Biochemist: The target is a RusA family crossover junction endodeoxyribonuclease from the Burkholderia cepacia complex: VTTYTPEKTERYENLVKLAARAAMRSTEPYAGPIRLIVHIGVPIPTSWSQRRQREAAAGAIGATKKPDADNVVKALKDGMNGVVYVDDGQVVDLWVSKRYARTPGVRIEAIELNLKSA

The starting nanobody, numbered sequentially, is: QLQLVESGGGLVQAGGSLRLSCTASGFTDAMGWFRQGPGKEREFVASISWSGGTTYYADSVKGRFTISRDNAKNTLYLQMNSLKSEDTAVYYCAAVNKDVSIGNRVTLSILWWGKGTRVTVSS

Computed backbone of the complex, before any changes:
């Protein structure tokens, strides 16, 4: 039986942590409820026809291959933990999309909501 | 728009070396390398802070690969030594492009650009 190895997830989250520290500068981690919005842009295969590439860019083709959106989100949350927010349990709203994109990458928005903590 | 252009890939025999480069057209803070082997998920290889003072490596490459950067040239490097067949992959450069908009919000972008550079390690 092969178990999940946290090594890969941990290493991806190290890049996320560096990015989060740079973005927060000297700001203390948010202590309140968080809305997390994640846009995953996967590259459009250059081997596809021009028509298919245009369809992918227009959102007409589902990005159903790896990476899995939940694995990406896990790495992002782990990388931001203790940096953007104190604990990832603060995330009360999570919005995720995975689409083909001409400019591939991951865009993350973390918003401290004006709500009381329990 | 920030562009990242990877170069330096090629065909190499096991045990050999290659040096990858990634030139950025503008600002970068943290930078890193990812790779995607045949039929595999994209995986982290190495990252480096803007100053060069903090580096991270995947265990599978530690001791064999060295990440470095030349900020005067906006260029990131990956020196790959003692290459193995499992290092065969398309290698992608990634960079942080941050945008802090207001006090209750932070935005992060982790970008990798273009098509990558292909490394094939033959036995």
């Amino acid at each position: 039986v092969t178990t999940y190895t946290p090594e890969k997830t941990e290493r991806y989250e190290n890049l996320v942590k560096l990015a989060a520290r740079a973005a927060m500068r000297s700001t203390e981690p948010y202590a309140g409820p968080i809305r997390l919005i994640v846009h995953i842009g996967v590259p459009i295969p250059t081997s596809w026809s021009q028509r298919r590439q245009r369809e992918a860019a227009a959102g007409a083709i589902g990005a159903t291959k790896k990476p899995d959106a939940d694995n990406v989100v896990k790495a992002l949350k782990d990388g931001m933990n203790g940096v953007v927010y104190v604990d990832d349990g603060q995330v009360v709203d999570l919005w995720v999309s995975k689409r083909y994109a001409r400019t591939p990458g991951v865009r993350i928005e973390a918003i401290e909501l004006n709500l009381k903590s329990a | 728009q920030l562009q990242l252009v990877e170069s330096g890939g090629g065909l190499v025999q096991a045990g050999g070396s290659l040096r990858l480069s990634c030139t950025a057209s503008g600002f970068t803070d943290a930078m890193g390398w990812f790779r995607q082997g045949p039929g595999k998920e994209r995986e982290f290889v190495a990252s480096i802070s803007w100053s060069g003072g903090t580096t991270y490596y995947a265990d599978s490459v530690k001791g064999r690969f060295t990440i470095s950067r030349d900020n005067a040239k906006n260029t990131l490097y990956l020196q790959m030594n003692s290459l193995k067949s499992e290092d065969t992959a398309v290698y992608y450069c990634a960079a942080v492009n941050k945008d802090v908009s207001i006090g209750n919000r932070v935005t992060l972008s982790i970008l990798w650009w273009g098509k990558g550079t292909r490394v094939t390690v033959s036995s």

Structural biologist: Every structure and outcome here is a computed prediction, with nothing measured in a lab.

Biochemist: In what direction, if any, would the nanobody mutations T107Y+L108Y move predicted binding?

Structural biologist: Downward. Binder T107 rests against target R107, while L108 nestles among target A20, A23 and I108. The variant has no reliable pose, so crowding by the tyrosines is only a guess.

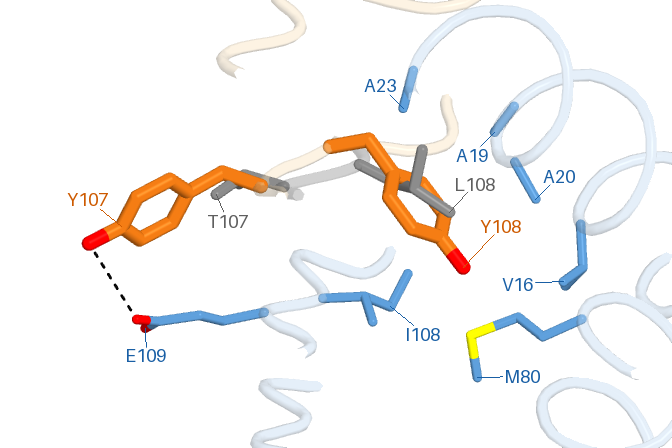
T107Y+L108Y near target A20, A23 and I108, with old side chains gray, new ones orange and target residues blue. Throughout, dashed lines are the polar contacts of just the one model drawn; the discussion ignores those that don't recur across predictions.

Biochemist: In which direction does A30V+V106K push modelled binding?

Structural biologist: Downward. Binder A30 touches target L18, and binder V106 meets target A23, M24 and V84. That greasy patch probably suits lysine poorly, but the model cannot place this variant confidently.

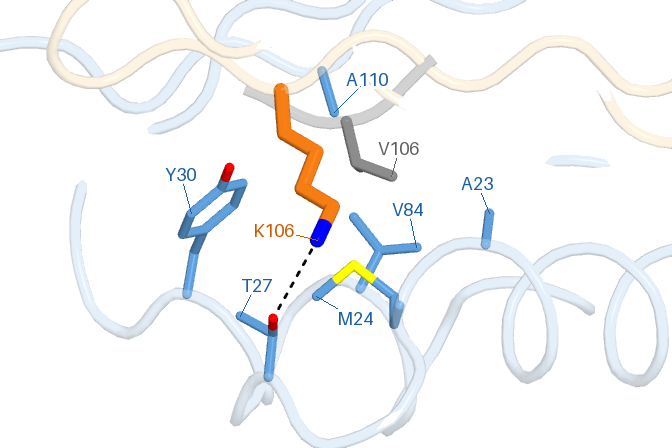
V106K near target A23, M24 and V84.

Biochemist: What does K98V+S109Y do to predicted affinity?

Structural biologist: Raises it, making this the working design. Valine keeps lysine's contacts with target A22 and A23 and adds A19, plausibly suiting that nonpolar helix face. Tyrosine lies against target R107, replacing serine's hydrogen bond. Binder S101 also gains a backbone hydrogen bond to target A23. Either mutation could be responsible.

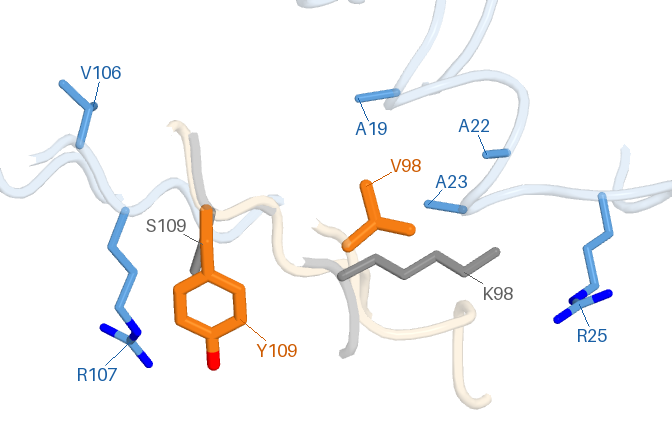
K98V+S109Y near target A19, A22, A23 and R107.

Biochemist: Would S101N+G103P count as affinity-maturing?

Structural biologist: No, predicted affinity stays about flat, so neither is kept. Proline preserves the backbone hydrogen bond to target Y30. Asparagine loses serine's hold on target A23 and M24, and the contacts don't explain why that costs so little.

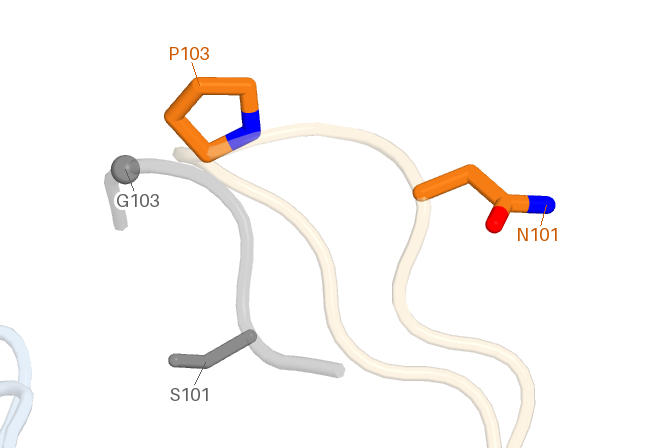
S101N+G103P, with the old binder laid onto the new pose and no target residue close enough to draw.

Biochemist: Which way, if any, would G103Y+R105M move computed binding?

Structural biologist: Downward. Methionine retains arginine's contacts with target Y30 and I111, but tyrosine only grazes Y30, where glycine's backbone makes a hydrogen bond. Binder S101 also loses its bond to target A23, suggesting that the loop shifts.

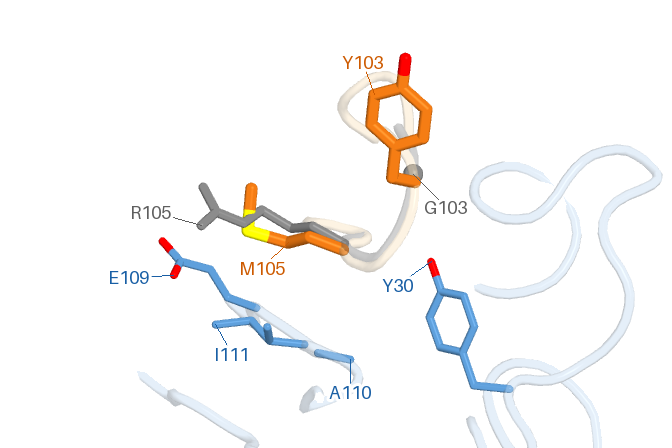
G103Y+R105M near target Y30, E109 and I111.

Biochemist: Where does V98Y+S101A push predicted binding?

Structural biologist: Sharply upward, and this becomes the working design. Tyrosine covers target A22 and A23, giving up A19, while alanine keeps serine's contacts with A23 and M24. Farther away, binder W112 gains target Y12, and W113 gains target V42 and P43. The benefit may come from better seating of those tryptophans, though neither mutation can be credited alone.

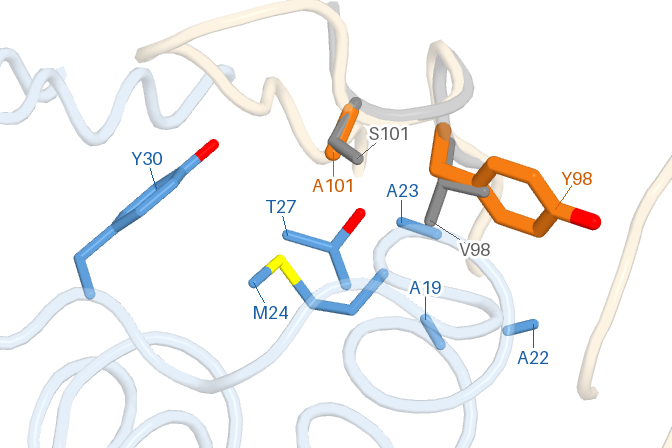
V98Y+S101A near target A22, A23 and M24.

Biochemist: What does Y98P+W112Y do to expected affinity?

Structural biologist: Reduces it greatly. Proline lets go of target A22 and A23, and the smaller ring at 112 meets target G105 instead of Y12 and V106. Binder W113 loses packing too, so both nonpolar patches seem less well covered.

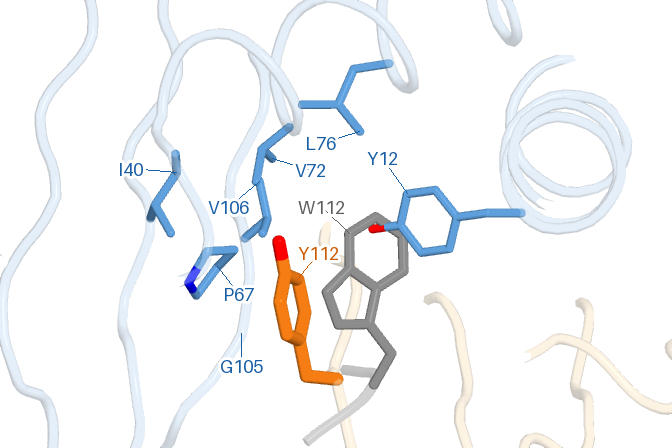
W112Y near target Y12, G105 and V106.

Biochemist: Would N104M+W112R be considered affinity-maturing?

Structural biologist: No, it severely erodes predicted affinity. Methionine keeps the backbone pairing with target E112 but lacks asparagine's extra hydrogen bond. Arginine finds no stable partner where tryptophan touches target Y12 and V106, a site probably too nonpolar for it.

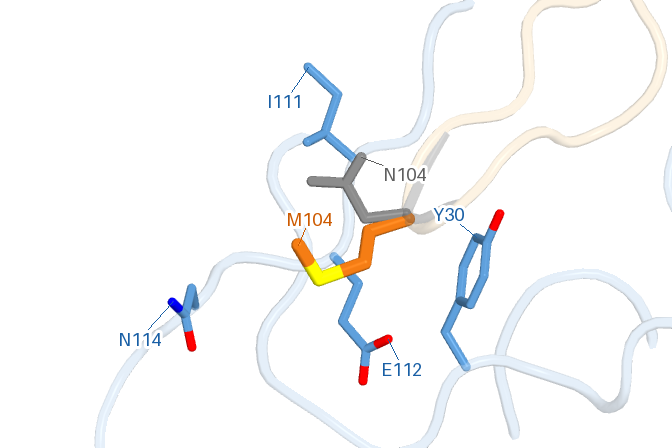
N104M near target Y30, I111 and E112.

Biochemist: In what direction, if any, would A30W+Y109W move modelled binding?

Structural biologist: Far downward. The positions still touch target L18 and R107 respectively, but binder F44, T54 and Y56 lose target R11, L18 and N14. The added bulk may lever the nanobody off that helix.

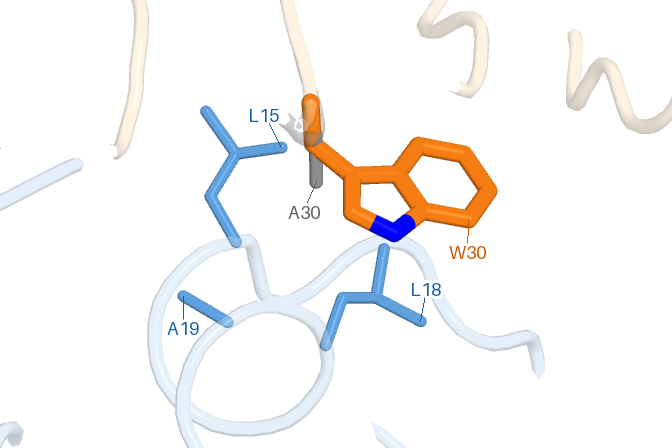
A30W near target L15, L18 and A19.

Biochemist: Which way does Y56K+Y109Q push predicted binding?

Structural biologist: Downward. Lysine still reaches target N14, but glutamine merely brushes target V106 and R107, and binder W113 loses some contacts. Removing the ring that lies against the arginine may be the cost.

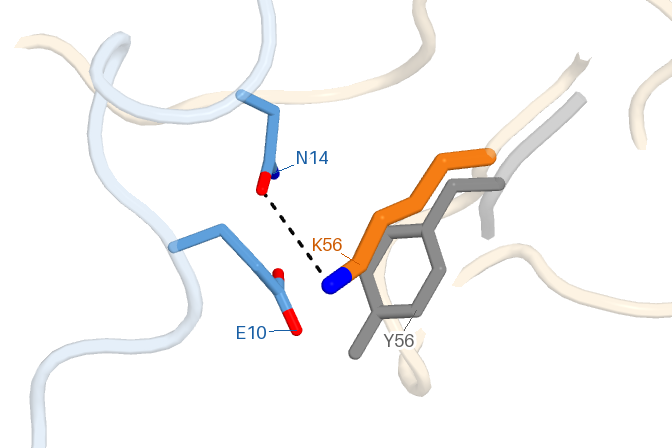
Y56K near target E10 and N14.

Biochemist: How does V100Y+W112I affect computed affinity?

Structural biologist: It reduces it. Tyrosine keeps target R25 and adds A23, but isoleucine abandons target Y12 and V106 and only skims G105. It is probably too small to stand in for tryptophan.

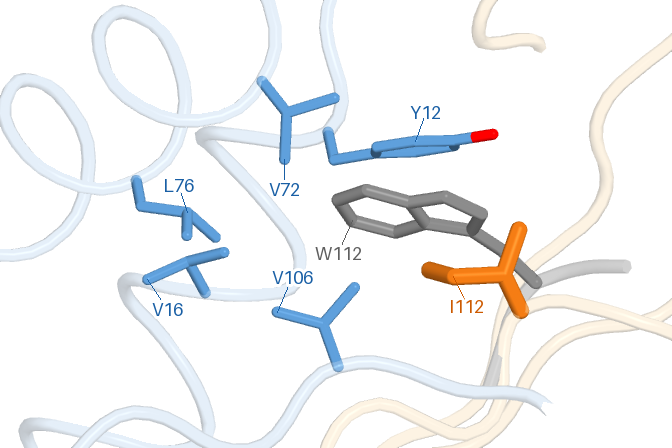
W112I near target Y12, V16 and V106.

Biochemist: Is V106S+L108W an affinity-maturing change?

Structural biologist: No, predicted affinity falls steeply. Both positions keep their backbone bonds to the target strand, but serine gives up valine's packing on target A23, M24 and V84. Tryptophan adds A23 and V84 to leucine's contacts, apparently without compensating, and may itself be too bulky.

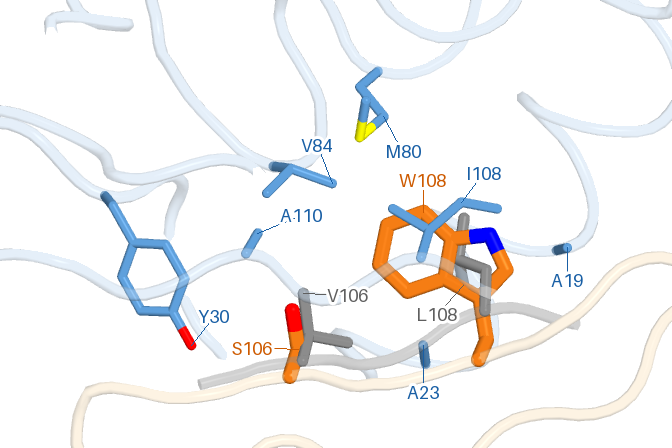
V106S+L108W near target A23, M80, V84 and I108.

Biochemist: Where, if anywhere, would Y98I+N104F move expected binding?

Structural biologist: Far downward. It removes the ring lying on target A22 and A23 and the amide that bonds to target E112. No trustworthy pose emerges, so the new contacts are unknown.

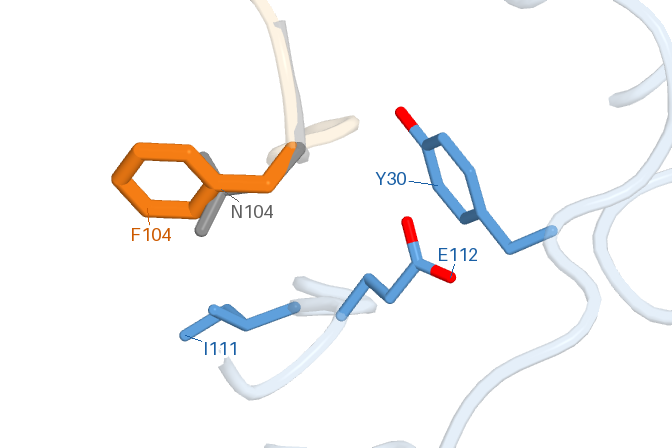
N104F near target Y30, I111 and E112.

Biochemist: In which direction does N104D+Y109R push modelled binding?

Structural biologist: Downward. Aspartate keeps the backbone pairing with target E112, but its side chain cannot donate asparagine's hydrogen bond. Arginine replaces tyrosine's packing with a positive charge beside target R107, which likely repels it.

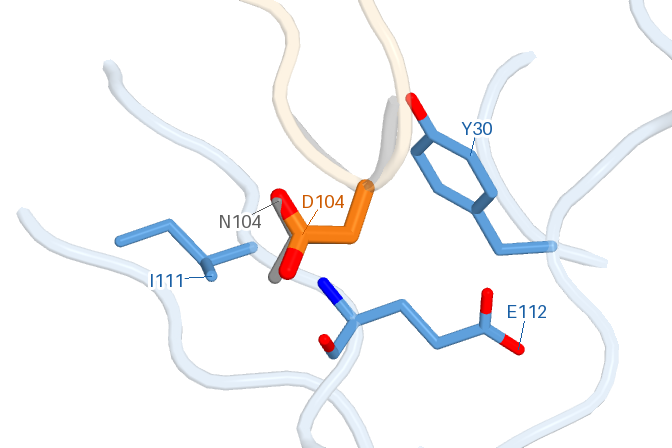
N104D near target Y30, I111 and E112.

Biochemist: What does M31V+D99I do to predicted affinity?

Structural biologist: Reduces it greatly. Before and after, these positions hardly reach target L15 and A23, so their own contacts don't explain it. The effect may be indirect, since binder W112 moves from target Y12 to P43, P67 and P104.

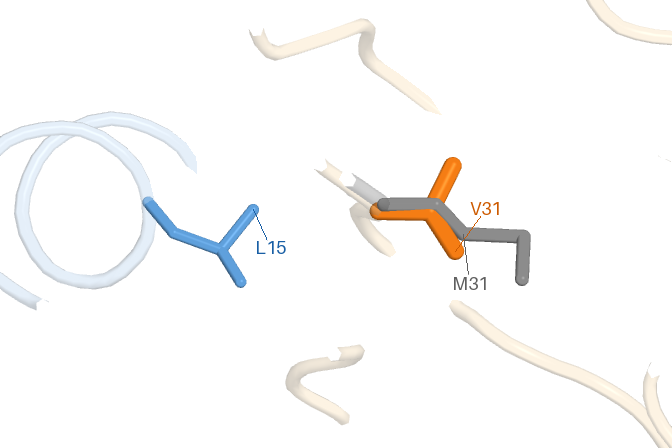
M31V near target L15.

Biochemist: Would N104T+L111D mature affinity?

Structural biologist: No, it erodes computed affinity. Threonine keeps the backbone pairing with target E112 but drops the extra hydrogen bond. Aspartate loses leucine's contact with target P104, plausibly because a charge is a poor match for that nonpolar ring.

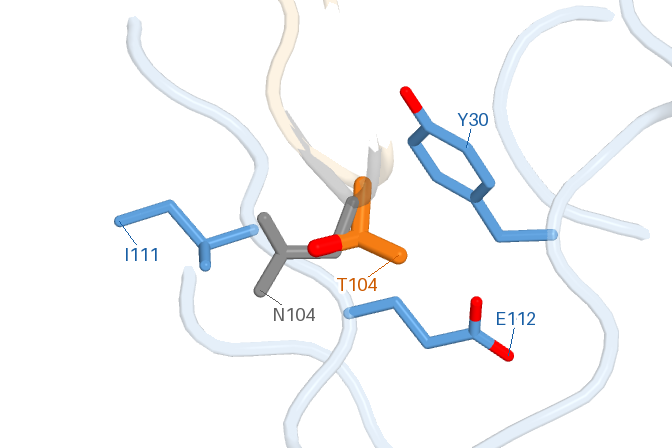
N104T near target Y30, I111 and E112.

Biochemist: In what direction, if any, would A101S+W112Y move predicted binding?

Structural biologist: Downward. Serine adds a hydrogen bond to the backbone of target A23. Tyrosine touches target P104, G105 and V106 but misses Y12, and binder W113 loses target V42 and P43. The lost packing seems to outweigh the new bond.

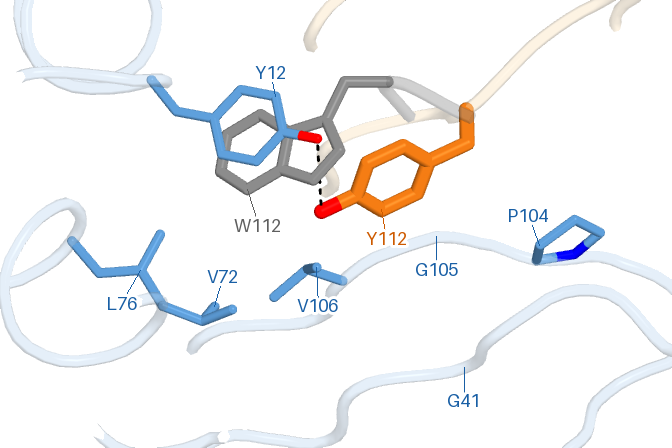
W112Y near target Y12, P104, G105 and V106.

Biochemist: Which design ranks best overall?

Structural biologist: The one carrying K98Y+S101A+S109Y relative to the start. It has a confidently modelled interface and is predicted to bind far better: QLQLVESGGGLVQAGGSLRLSCTASGFTDAMGWFRQGPGKEREFVASISWSGGTTYYADSVKGRFTISRDNAKNTLYLQMNSLKSEDTAVYYCAAVNYDVAIGNRVTLYILWWGKGTRVTVSS

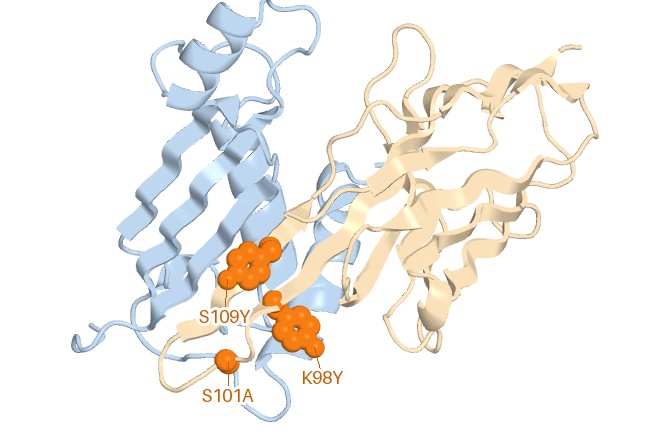
The whole final complex, with the target pale blue, the binder pale orange and side chains that differ from the start as orange spheres.

Biochemist: What does this target want from a binder?

Structural biologist: The predictions favor a long loop whose backbone, at binder positions 104, 106, 108 and 110, pairs with the target strand from V106 to E112. Asparagine at binder 104 adds a side-chain hydrogen bond, while valine at 106 and leucine at 108 fill the nonpolar space between that strand and the target's helices.

Around this core, they favor tyrosine at 98 over target A22 and A23, a small alanine at 101, and tyrosine at 109 against target R107. Binder L111, W112 and W113 cover further nonpolar surface, with W112 reaching target Y12. Every variant that replaces W112 or N104 ranks lower.

They disfavor polar residues at binder 106, charges at 109, 111 or 112, and large aromatics at 30 or 108. Even M31 and D99, which scarcely meet the target, deserve caution. Because all the mutations come in pairs, each single-position preference remains an inference.